User: A tyrosine in a target loop offers its backbone to this nanobody, with a helix and strands completing the site. The target is a ParE-like toxin domain-containing protein from Enterobacterales.

Target: MKPRIPVDIRRRAKMLIRLWRSGAIYAKRTYRRKYLSIPVNRRWRALSKDNGRHWDVMSHATYDNEI

Starting nanobody: QVQLQESGGGLVQAGGSLRLSCAASGRISSIVGMGWYRQAPGKEREFVATIYGGDYTIYADSVKGRFTISRDNAKNTVYLQMNSLKPEDTAVYYCAALEKLSVEEILSGYGRGIYWGQGTQVTVSS

What holds them together?

Expert: All structures and outcomes here are computed predictions, not measurements. Numbered sequentially along each chain, binder Leu101 in CDR3 hydrogen-bonds backbone to backbone with that tyrosine, Tyr26. The binder's CDR2 tyrosines lie against the helix, and its Glu104 forms a salt bridge with target Lys28.

User: How would affinity compare with p.Leu101Ile in the binder?

Expert: It is predicted to be lower. The backbone bond to target Tyr26 survives, so the contacts don't explain the loss. The start remains the working design, which only an improved mutant replaces.

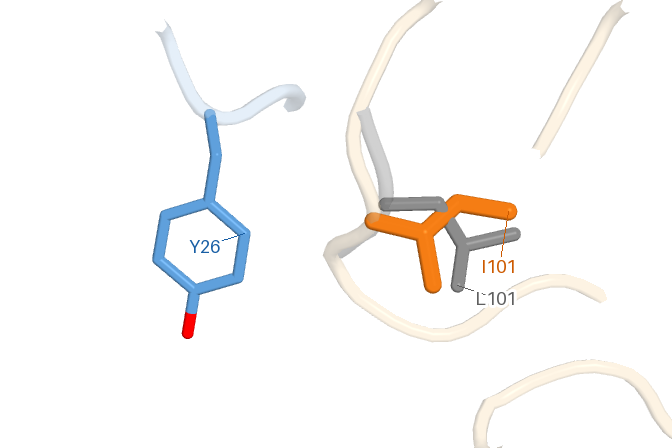
The p.Leu101Ile mutation beside target Tyr26, with the old side chain gray, the new one orange and the target blue. Each close-up shows one of several predicted models, with close polar atoms joined by dashes; the text follows the consensus of the predictions, so the two can differ.

User: Does p.Lys100Tyr/p.Ile106Trp damage binding?

Expert: It does, severely, in the prediction. Binder Lys100 normally rests against target Gly23, Ile25 and Tyr26, while Ile106 grazes target Ile25. The mutant cannot be placed reliably; either new ring might crowd this loop.

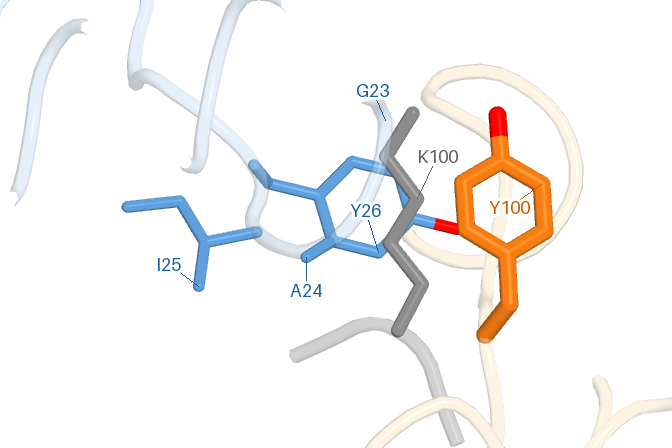
The p.Lys100Tyr mutation, overlaid on the earlier pose, with target Gly23 through Tyr26.

User: Does p.Tyr56Val/p.Thr57Ile leave affinity intact?

Expert: No, predicted affinity drops. Binder Tyr56 covers target Met15, Arg18 and Leu19 and hydrogen-bonds to Arg18, whereas valine reaches only Leu19. Position 57 brushes Met15 either way. Lost helix coverage is a plausible cause, though neither mutation is isolated.

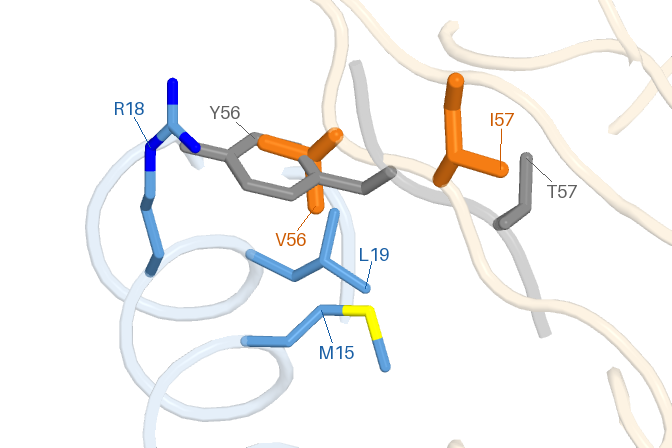
The p.Tyr56Val/p.Thr57Ile mutations with target Met15, Arg18 and Leu19.

User: Imagine p.Ile58Tyr/p.Leu101Ile. How does it compare?

Expert: Expected affinity is much lower. Binder Ile58 skims target Met15, Leu16 and Leu19 in the working design, but the mutant has no dependable pose. Since p.Leu101Ile alone costs less, the bulky tyrosine probably adds harm.

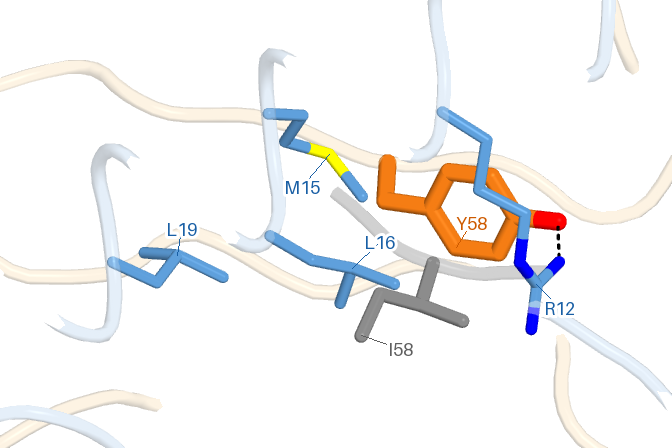
The p.Ile58Tyr mutation with target Arg12, Met15, Leu16 and Leu19.

User: Is p.Lys100Trp/p.Leu101Ala damaging?

Expert: Yes, modelled binding suffers greatly. Both original residues hold the target's Tyr26 loop, through packing and a backbone bond respectively. With no trustworthy placement for the mutant, the blame cannot be divided.

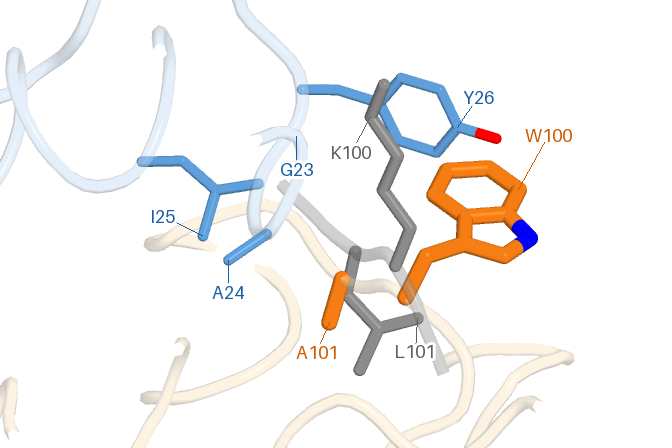
The p.Lys100Trp/p.Leu101Ala mutations, overlaid on the earlier pose, with target Gly23 through Tyr26.

User: Is affinity preserved with p.Tyr52Ala?

Expert: No, it is predicted to fall. The binder's tyrosine sits against target Leu19 and Ala24, which alanine hardly reaches, suggesting that this spot needs more nonpolar bulk. Binder Val103 also loses its packing against target Pro39.

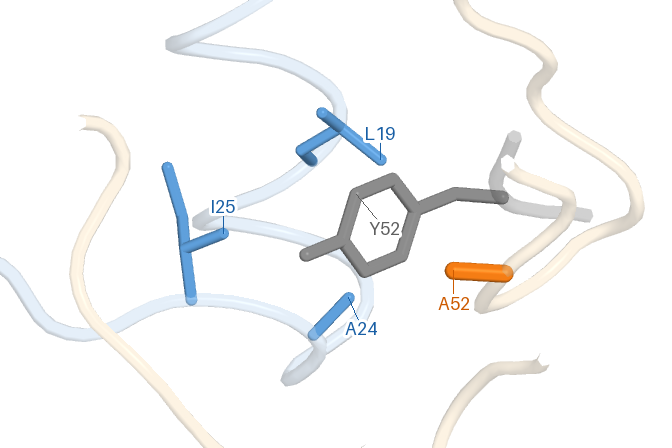
The p.Tyr52Ala mutation with target Leu19, Ala24 and Ile25.

User: How would p.Tyr52Phe/p.Ile106Leu compare?

Expert: Predicted affinity is roughly unchanged. Phenylalanine keeps the contacts with target Leu19 and Ala24, so the hydroxyl looks dispensable. Binder position 106 loses its faint touch on target Ile25. Neither mutation is kept.

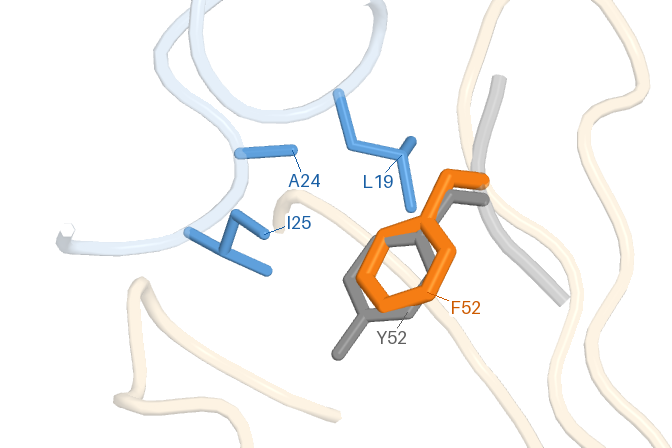
The p.Tyr52Phe mutation with target Leu19, Ala24 and Ile25.

User: Does p.Tyr52Glu/p.Glu104Met hurt binding?

Expert: Yes, computed binding suffers badly, and the pose becomes uncertain. Glutamate would bring charge to target Leu19 and Ala24, while methionine cannot reproduce the salt bridge to target Lys28. Either could contribute.

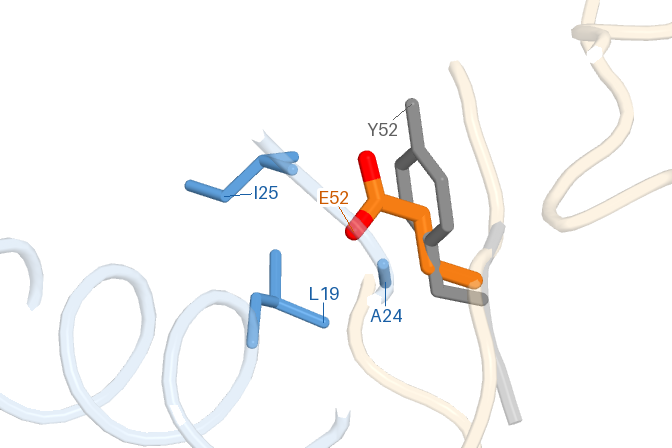
The p.Tyr52Glu mutation, overlaid on the earlier pose, with target Leu19, Ala24 and Ile25.

User: Does p.Ile58Leu/p.Leu107Met leave affinity as it is?

Expert: No, predicted affinity actually increases. Binder Leu58 settles against target Leu16, which isoleucine only skims, and Met107 lightly touches target Arg12, where leucine has no steady contact. A closer fit to the helix may explain the gain, and both mutations join the working design.

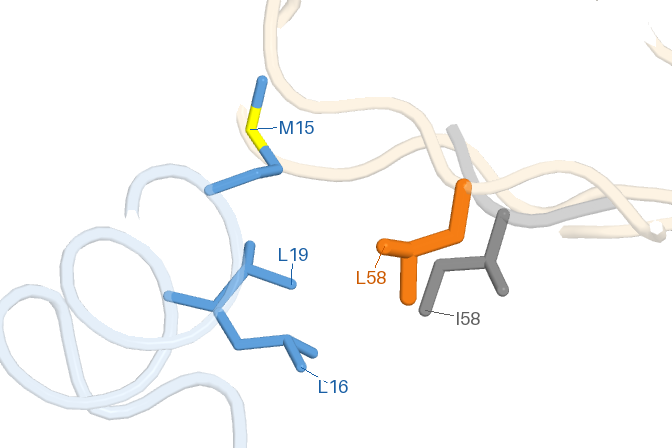
The p.Ile58Leu mutation with target Met15, Leu16 and Leu19.

User: How does adding p.Leu101Ile/p.Met107Gln compare with that design?

Expert: Expected affinity is far lower. The original residues supply the backbone bond to target Tyr26 and the light touch on Arg12; the mutant's placement is unreliable. Isoleucine is already unfavorable alone, and polar glutamine may compound that.

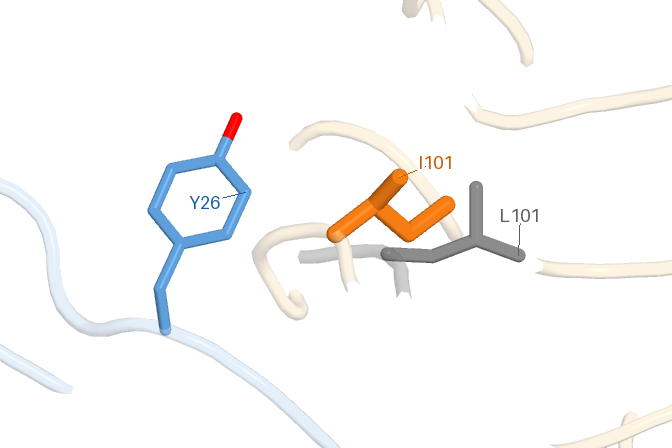
The p.Leu101Ile mutation with target Tyr26.

User: Assess whether p.Tyr52Glu/p.Tyr59Arg damages binding.

Expert: It does, heavily, in the prediction, leaving no credible pose. Glutamate again would face a nonpolar patch, and replacing binder Tyr59, which grazes target Arg12, could bring like charges together. Their effects cannot be separated.

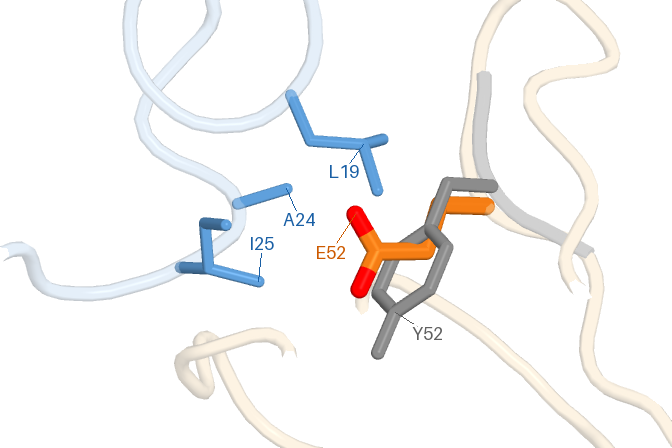
The p.Tyr52Glu mutation, superimposed on the earlier pose, near target Leu19, Ala24 and Ile25.

User: Does affinity stay the same with p.Tyr52Ile?

Expert: No, it is predicted to rise, making this the working design. Isoleucine keeps target Leu19 and exchanges Ala24 for Ile25. Binder Tyr56 trades packing on target Arg18 for Arg12 and Leu16, binder Leu58 loses its hold on Leu16, and framework Asp61 gains a salt bridge with target Arg42. A compact hydrophobic side chain apparently lets the nanobody reseat itself.

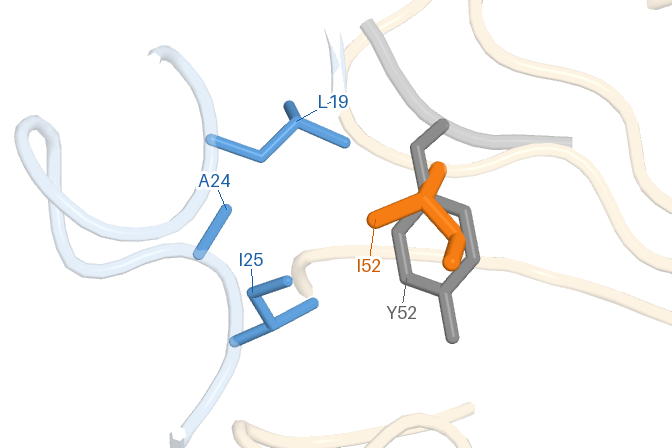
The p.Tyr52Ile mutation, with the old binder overlaid on the new pose, near target Leu19, Ala24 and Ile25.

User: Where would p.Ile28Thr/p.Ser102Thr stand?

Expert: Modelled affinity is comparable, and neither is kept. Binder position 28, in CDR1, has no lasting target contact either way. Binder Ser102 lies against target Tyr26 and Lys28, while threonine retains only Tyr26.

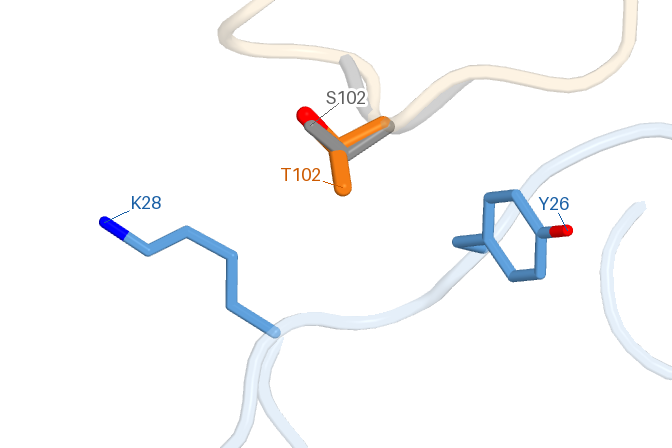
The p.Ser102Thr mutation with target Tyr26 and Lys28.

User: Does p.Ser102Thr alone harm binding?

Expert: It doesn't; predicted binding is stable. Threonine again keeps target Tyr26 and gives up Lys28, suggesting that the latter contact matters little. Serine stays.

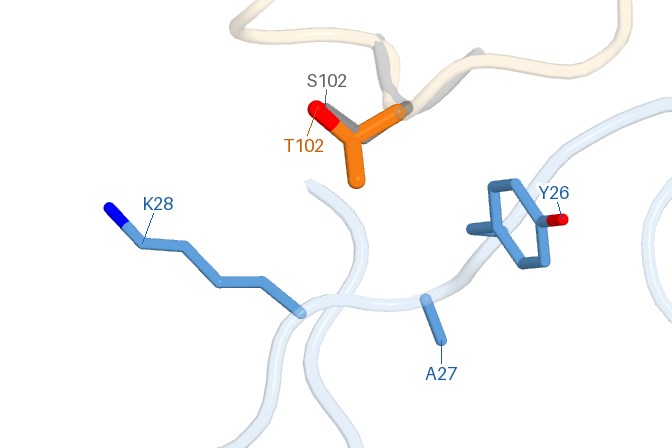
The p.Ser102Thr mutation with target Tyr26, Ala27 and Lys28.

User: Does p.Val32Phe/p.Glu104Ile leave affinity intact?

Expert: No, computed affinity drops sharply, with no reliable pose. In the working design, CDR1 Val32 meets target Ala24, and Glu104 lies against target Lys28 and Pro39, now pairing with Arg45. Crowding by phenylalanine, loss of the charge, or both could be responsible.

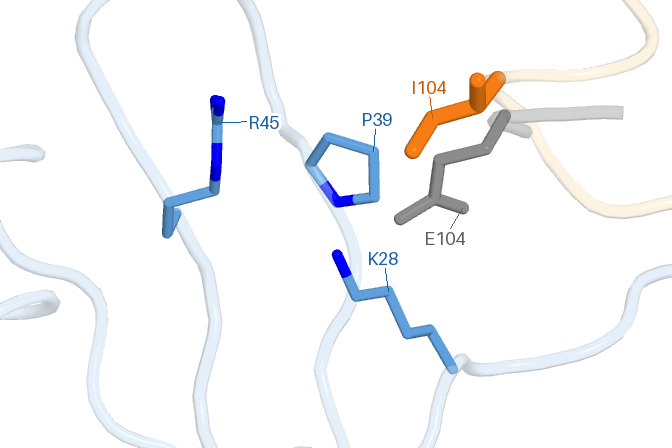
The p.Glu104Ile mutation with target Lys28, Pro39 and Arg45.

User: Imagine only p.Tyr56Asp. How does affinity compare?

Expert: It is predicted to be similar, so tyrosine stays. Aspartate keeps target Met15 and Leu19, loses Arg12 and Leu16, and forms a salt bridge with Arg18. Binder Leu58 picks up target Met15 and Leu16, and Lys100 hydrogen-bonds to target Gly23's backbone, while Ile52 and Ser102 release target Ile25 and Tyr26 respectively. Gains and losses seem to balance.

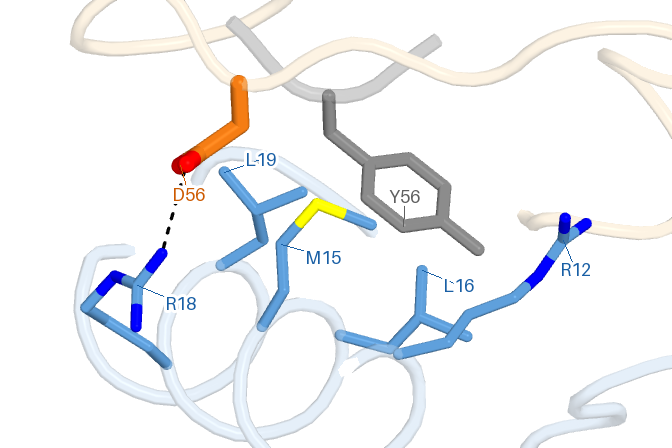
The p.Tyr56Asp mutation with target Arg12, Met15, Leu16, Arg18 and Leu19.

User: Which design ranks highest overall?

Expert: The one carrying p.Tyr52Ile/p.Ile58Leu/p.Leu107Met, which has a confidently modelled interface and is predicted to bind far better than the start.

Final nanobody: QVQLQESGGGLVQAGGSLRLSCAASGRISSIVGMGWYRQAPGKEREFVATIIGGDYTLYADSVKGRFTISRDNAKNTVYLQMNSLKPEDTAVYYCAALEKLSVEEIMSGYGRGIYWGQGTQVTVSS

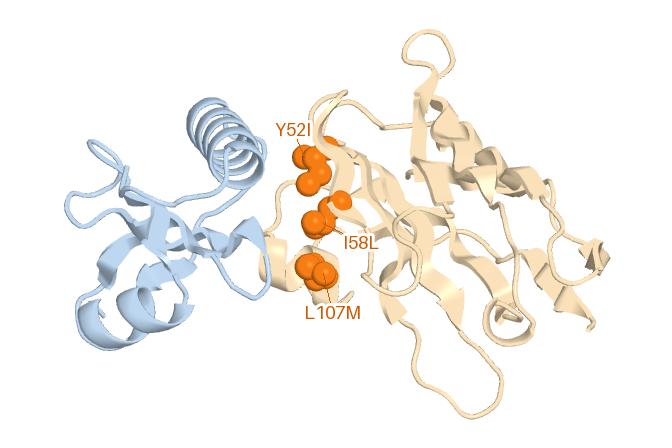
The final complex, with the target pale blue, the binder pale orange and side chains differing from the start as orange spheres.

User: What does this target want from a binder?

Expert: The predictions favor nonpolar cover for target Met15, Leu16, Leu19 and Ile25. At binder position 52, isoleucine does best, aromatics serve, and alanine seems too small. Position 56 accepts tyrosine spreading over the helix or aspartate pairing with target Arg18. Binder Leu58 and Met107 are favored as a pair.

Along the target's Tyr26 loop, they favor keeping binder Val32, Lys100 and Leu101, with serine or threonine at 102. Binder Val103 covers target Pro39, while acidic Asp61 and Glu104 meet target Arg42 and Arg45.

They argue against isoleucine at binder position 101. Large rings at 32, 58, 100 or 106, glutamate at 52, valine at 56 and an uncharged 104 also look risky, though that evidence comes only from double mutants.